Target, an archaeal cytidylate kinase: MNMIITISGKAGSGKSTVAKQLAKKLNLKHYSIGNMMRQIAKERKISLNRLSKLAEKDKSIDTALDKKNIELREEDNFVIDGRLTAYFIHYADLKVFLDCNDNIRAERILKEKRKEEKSKNIKGLIKKVKQREQSERKRYKELYNVDYRDKNLYHLMIDTTNLSIGEVVEEIMEAAK

Starting design, a 63-residue minibinder: QPPLPSTLYGVVRFLLGPMKRAVQSYIEEHHPGASEEEKERIADELMERAADNPDGLFDALAQ

The binder's helix 1 lies on a largely hydrophobic surface that includes target M36, M37, L51 and F88. Helix 2 meets target R38, L48 and N49, while helix 3 reaches the basic target residues K15, R83 and R132. All structures and binding effects here are computed estimates that await experimental confirmation.

## Candidate 1

Problem: Binder L16 rests on target M37, L51, S52 and A55, and binder F58 on target R139, Y140 and L143. Does L16R/F58W leave affinity intact?

Solution: No, predicted affinity drops sharply, and no reliable pose emerges. Burying arginine's charge may be costly, though the bulkier tryptophan could also contribute.

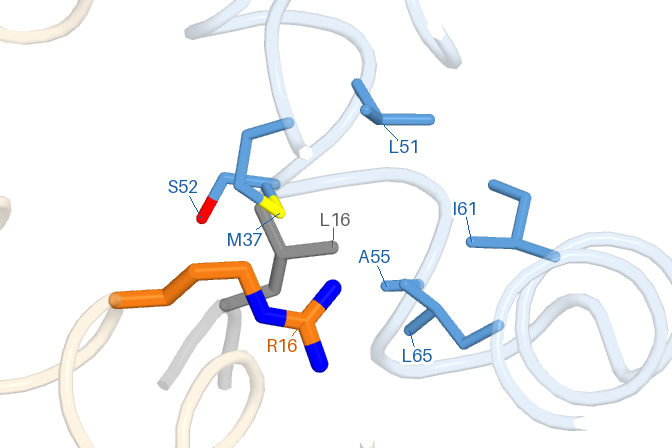
L16R, old side chain gray and new orange, with target M37, L51, S52 and A55 in blue. Throughout, dashed lines are the polar contacts of just the one model drawn; the text follows the consensus of the predictions, so the two can differ.

## Candidate 2

Problem: Binder P5 has no steady partner, while D52 and D59 form salt bridges with target R38 and R132, respectively. How does P5G/D52L/D59I fare against the parent sequence?

Solution: It is predicted to fare worse, with no dependable pose. Removing two charge pairs is a plausible cause.

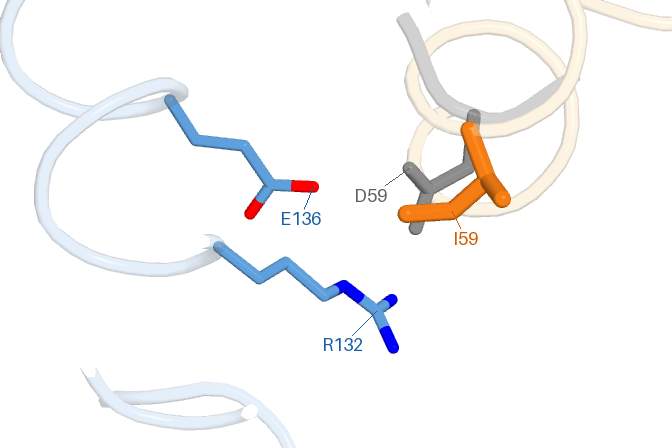
D59I, overlaid on the earlier pose, with target R132 and E136.

## Candidate 3

Problem: Binder loop residues L4, P5 and S6 make no lasting contacts. Assume L4F/P5L/S6K is introduced. Is binding predicted to drop?

Solution: No, it is predicted to rise, and this becomes the parent sequence. In a shifted pose, L5 packs against target Y144 and makes a backbone hydrogen bond to it, K6 grazes target F88, and F4 stays free. Leucine may help anchor the loop, but its effect is not isolated.

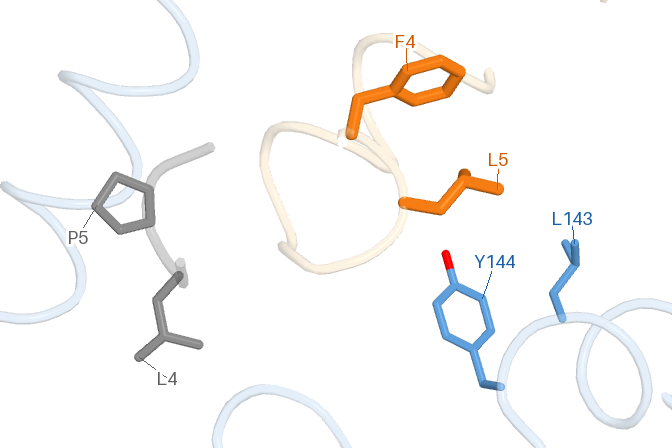
P5L and L4F with target L143 and Y144, the old binder overlaid on the new pose.

## Candidate 4

Problem: Binder R49 pairs with target E117 but lies against the like-charged R114. Binder D55 contacts target K15, R83 and R132. What is the likely effect of R49Q/D55E?

Solution: A large predicted gain in binding, so both swaps carry forward. The pose shifts, Q49 brushes target N121 and I122, and E55 keeps the salt bridge to target K15 while fitting against I33, G82 and R83. Reduced repulsion and the longer acid's reach may both help.

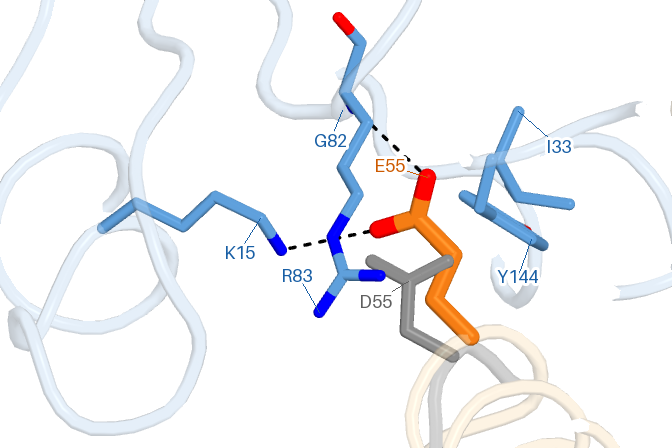
D55E with target K15, I33, G82, R83 and Y144.

## Candidate 5

Problem: Binder Y9 nestles among target M36, I40, L65, K68, N69 and L72, and binder K20 pairs with target E56. Does Y9F/K20R preserve affinity?

Solution: No, predicted affinity drops. Both residues keep their partners, so the contacts explain little, although R20 sits near the positive charge of target K53.

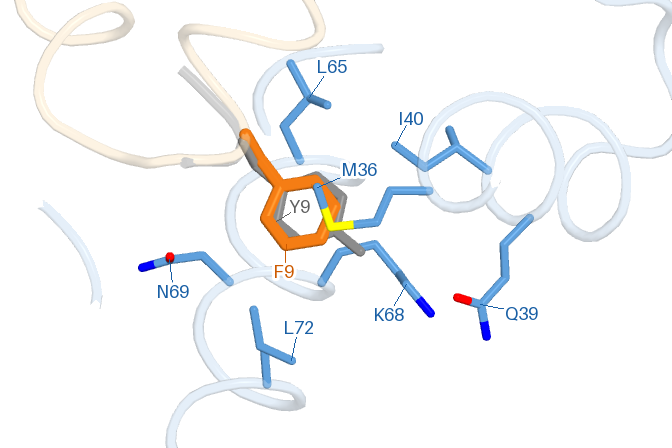
Y9F with target M36, I40, L65, K68, N69 and L72.

## Candidate 6

Problem: Binder T7, in the loop, touches target N69, and binder L61, in helix 3, meets target V129 and Y140. How does T7K/L61G fare?

Solution: Far worse in the prediction, without a trustworthy pose. Glycine removes hydrophobic packing and may loosen the helix, and lysine may also fit poorly.

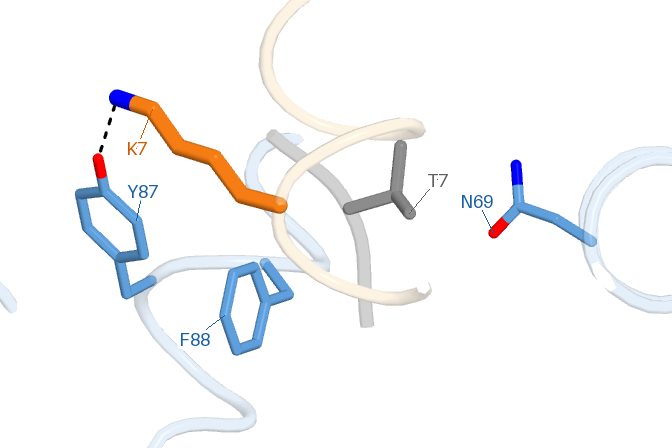
T7K with target N69, Y87 and F88.

## Candidate 7

Problem: Binder V12 sits on target M36 and M37, and binder L16 on target M37, L51 and S52. With V12I/L16R, is binding predicted to drop?

Solution: Yes, steeply, and the binder cannot be placed reliably. A second loss involving L16R suggests that this patch disfavors charge, though the swap again has company.

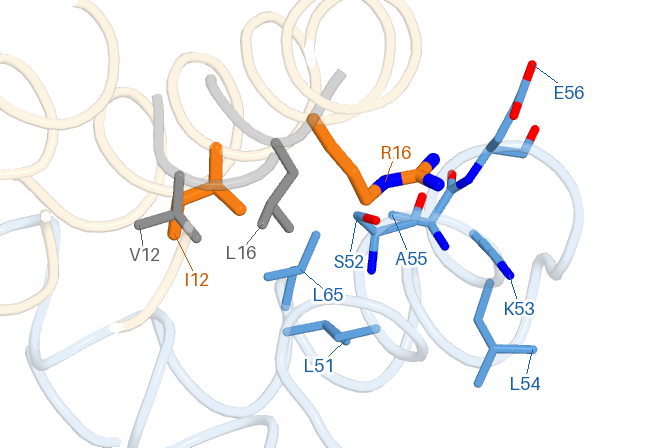
L16R and V12I, overlaid on the earlier pose, with target L51, S52, A55 and L65.

## Candidate 8

Problem: Binder K6 grazes target F88, L16 covers the patch at target M37, and D59 pairs with target R83. What is the likely effect of K6I/L16Y/D59E?

Solution: A large predicted loss in binding, with no clear pose. Tyrosine may be too large for leucine's place, and the longer acid could misalign a salt bridge.

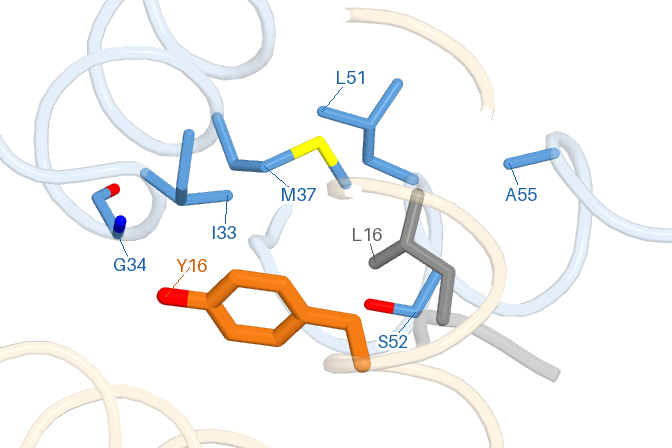
L16Y with target M37, L51, S52 and A55.

## Candidate 9

Problem: Binder L16 packs against target M37, Q49 skims target N121 and I122, and A51 skims target G34, R38 and L48. Does L16H/Q49R/A51M leave affinity intact?

Solution: No, computed affinity falls sharply, and the pose is uncertain. Polar histidine, the restored positive charge or crowding by methionine could each be responsible.

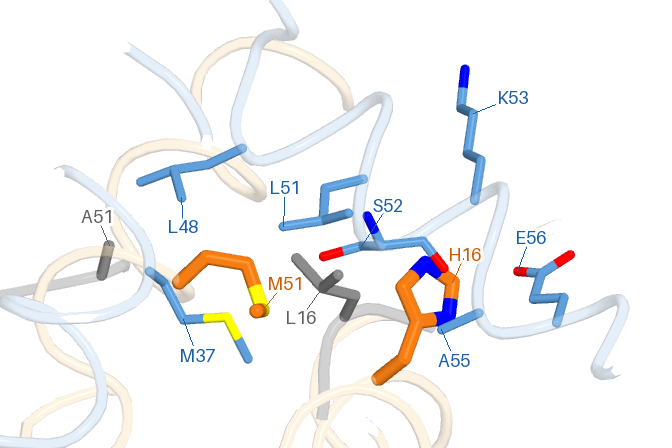
L16H and A51M with target M37, L48, L51 and S52.

## Candidate 10

Problem: Binder F14 lies on target Y140 and L143, while binder G56 has no steady partner. How does F14Y/G56D fare?

Solution: It is predicted to fare better and becomes the parent sequence. Y14 keeps both contacts and adds target R139, and D56 reaches target A11. Binder P18 and L61 also gain target E133. The hydroxyl may suit this partly polar surface, but either swap could supply the benefit.

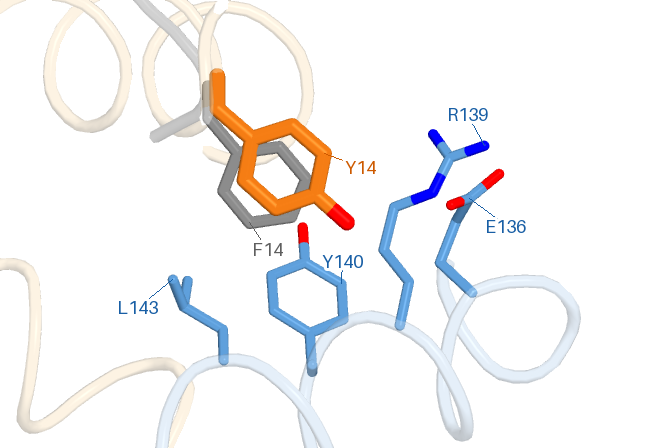
F14Y with target E136, R139, Y140 and L143.

## Candidate 11

Problem: Binder R13, K20 and E29, along helix 1, form salt bridges with target D62, E56 and K128, respectively. Assume R13V/K20L/E29D is introduced. Is binding predicted to drop?

Solution: Yes, by a wide margin. The pose moves, V13 only brushes target I40 and A55, L20 stays on target S52 and K53, and D29 loses contact. Losing all three bridges probably explains the drop.

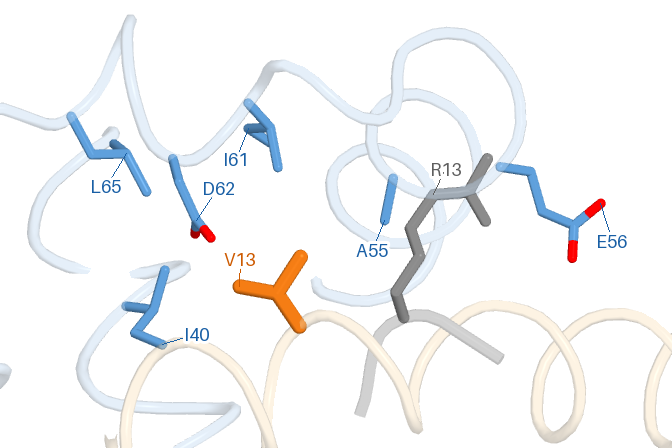
R13V with target I40, A55, D62 and L65.

## Candidate 12

Problem: Binder A51 lightly touches target G34, R38 and L48, and binder F58 rests on target V129 and Y140. What is the likely effect of A51G/F58Y?

Solution: A large loss in predicted binding. The binder shifts, G51 makes a backbone hydrogen bond to target R38, and Y58 merely grazes target R139. The hydroxyl may dislodge the ring, or glycine may weaken helix 2.

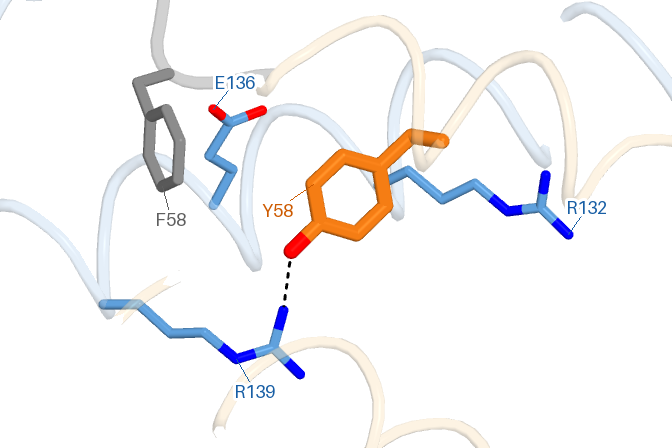
F58Y with target R132, E136 and R139, the old binder overlaid on the new pose.

## Candidate 13

Problem: Binder E55 meets target G82, R83 and Y144, hydrogen bonding to the R83 backbone. Binder L57 skims the target helix around L125. Does E55S/L57A preserve affinity?

Solution: No, modelled affinity drops greatly. In an altered pose, S55 hydrogen bonds to target E136 and Y140, and A57 has no steady contact. Serine seems too short to replace glutamate.

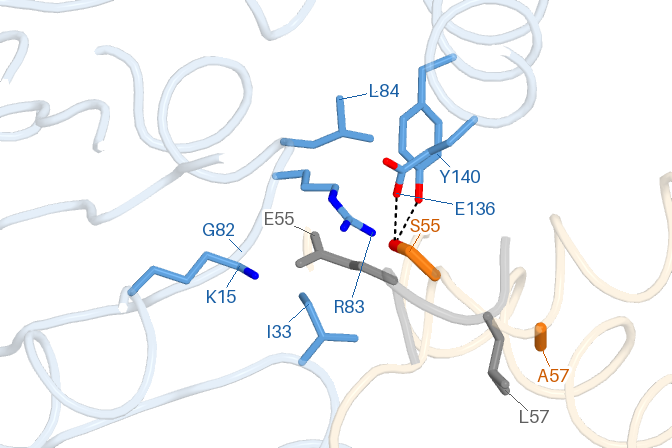
E55S and L57A with target G82, R83, E136 and Y140.

## Candidate 14

Problem: Binder L8 packs against target T85, F88 and I89, and binder A22 grazes target L125, K128 and V129. How does L8K/A22G fare?

Solution: It is predicted to fare far worse, with no credible pose. Lysine likely mismatches the hydrophobic patch, and glycine may destabilize helix 1.

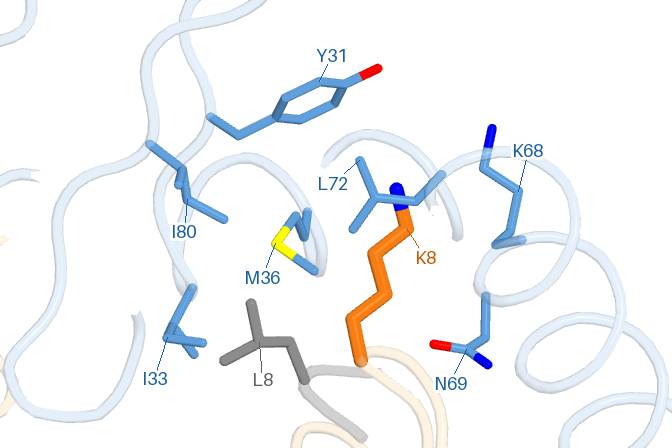
L8K, overlaid on the earlier pose, with target Y31, I33, M36 and L72.

## Candidate 15

Problem: Binder Y9 lies among target M36, I40, L65 and K68, and binder A51 is near target R38. With Y9R/A51R, is binding predicted to drop?

Solution: Yes, heavily, leaving no reliable pose. The arginines may be repelled by target K68 and R38, and the aromatic ring's packing is given up.

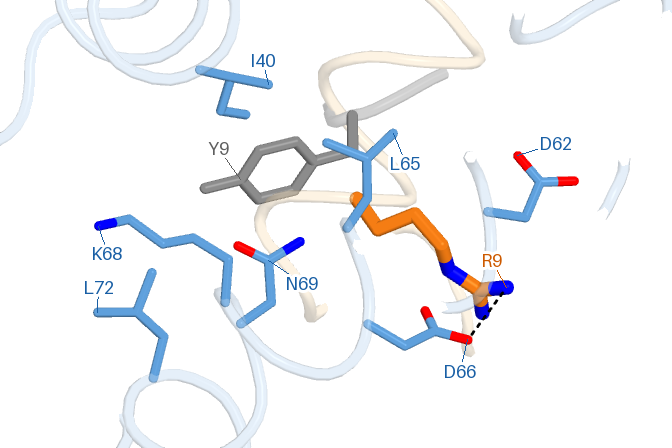
Y9R with target I40, L65, K68, N69 and L72.

## Candidate 16

Problem: Binder Y14 contacts target R139, Y140 and L143, and binder E29 pairs with target K128. What is the likely effect of Y14F/E29R?

Solution: A loss in binding is expected. The pose shifts, F14 retains only target L143, and R29 finds no partner. Both the missing hydroxyl and the reversed charge may matter.

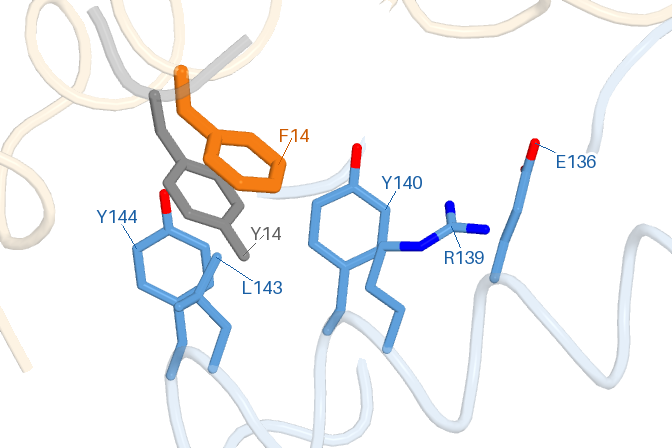
Y14F with target R139, Y140 and L143.

## Candidate 17

Problem: Binder M47 sits on target L48 and N49, and binder L61 on target V129, E133 and Y140. Does M47F/L61A leave affinity intact?

Solution: No, predicted affinity drops. F47 adds target S52, but A61 only brushes target R139. The packing lost with leucine may outweigh anything the ring adds.

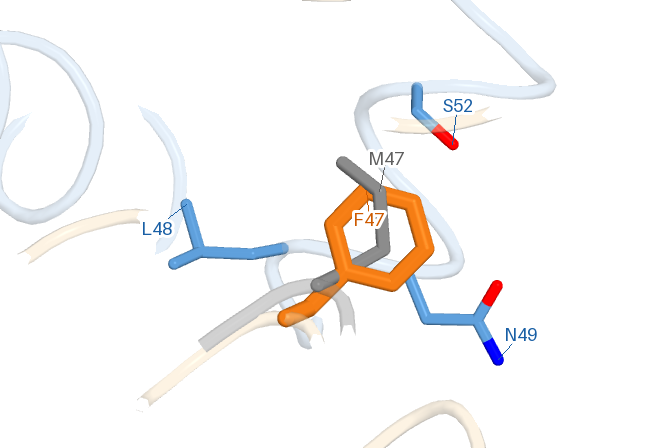
M47F with target L48, N49 and S52.

## Candidate 18

Problem: Binder K20 pairs with target E56, and binder L57 skims target I122, L125, I126 and V129. How does K20L/L57D fare?

Solution: It is predicted to fare worse. L20 loses the salt bridge, and in a shifted pose D57 engages target S135, E136 and R139. These new contacts apparently fail to compensate.

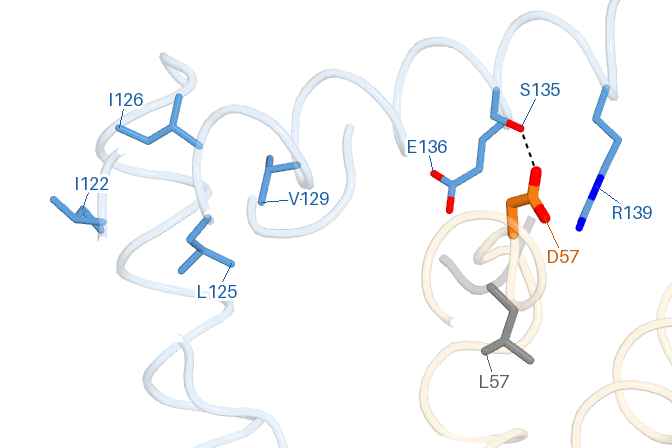
L57D with target L125, V129, S135, E136 and R139.

## Candidate 19

Problem: Binder A51 lies near target G34, R38 and L48, and binder D59 pairs with target R83. Assume A51E/D59S is introduced. Is binding predicted to drop?

Solution: Yes, sharply. The binder moves, E51 makes a backbone hydrogen bond to target R38, and S59 meets target R132 and E136. The broken salt bridge or the larger residue at 51 may be the cause.

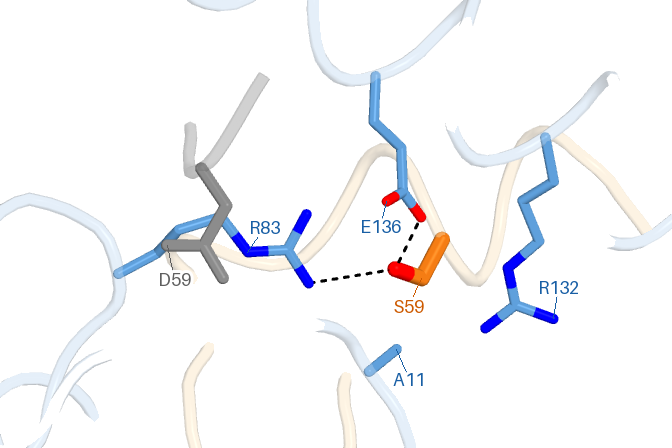
D59S with target A11, R83, R132 and E136, the old binder overlaid on the new pose.

## What this target wants

The best design carries L4F/P5L/S6K/F14Y/R49Q/D55E/G56D and is predicted to bind far better than the start, with a confidently modelled interface: QPPFLKTLYGVVRYLLGPMKRAVQSYIEEHHPGASEEEKERIADELMEQAADNPEDLFDALAQ

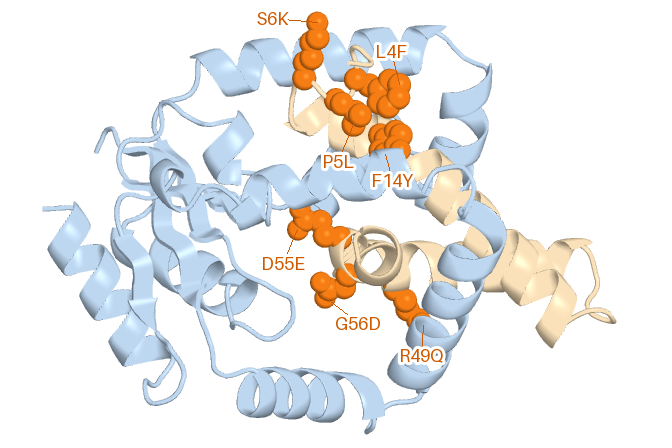
The final complex, target pale blue and binder pale orange, with side chains that differ from the start as orange spheres.

Because every candidate combines swaps, preferences at single positions are inferences. On binder helix 1, the predictions favor aliphatic L8 at target F88, V12 and L16 at target M37, and tyrosines at 9 and 14. On helix 3, they favor hydrophobic F58 and L61 against target V129 and Y140. Leucine appears to suit loop position 5.

Around this packing, they favor matched charges: binder R13 and K20 facing target D62 and E56, and binder E29, D52 and D59 facing target K128, R38 and R83. Glutamate at binder 55 reaches the target R83 backbone, while neutral glutamine at 49 and aspartate at 56 also accompany gains.

The predictions argue against charged or aromatic residues at binder 16, positive charge at 8 or 9, replacing the small A51, shortening L61 or E55, adding glycine to helices, and breaking the salt bridges.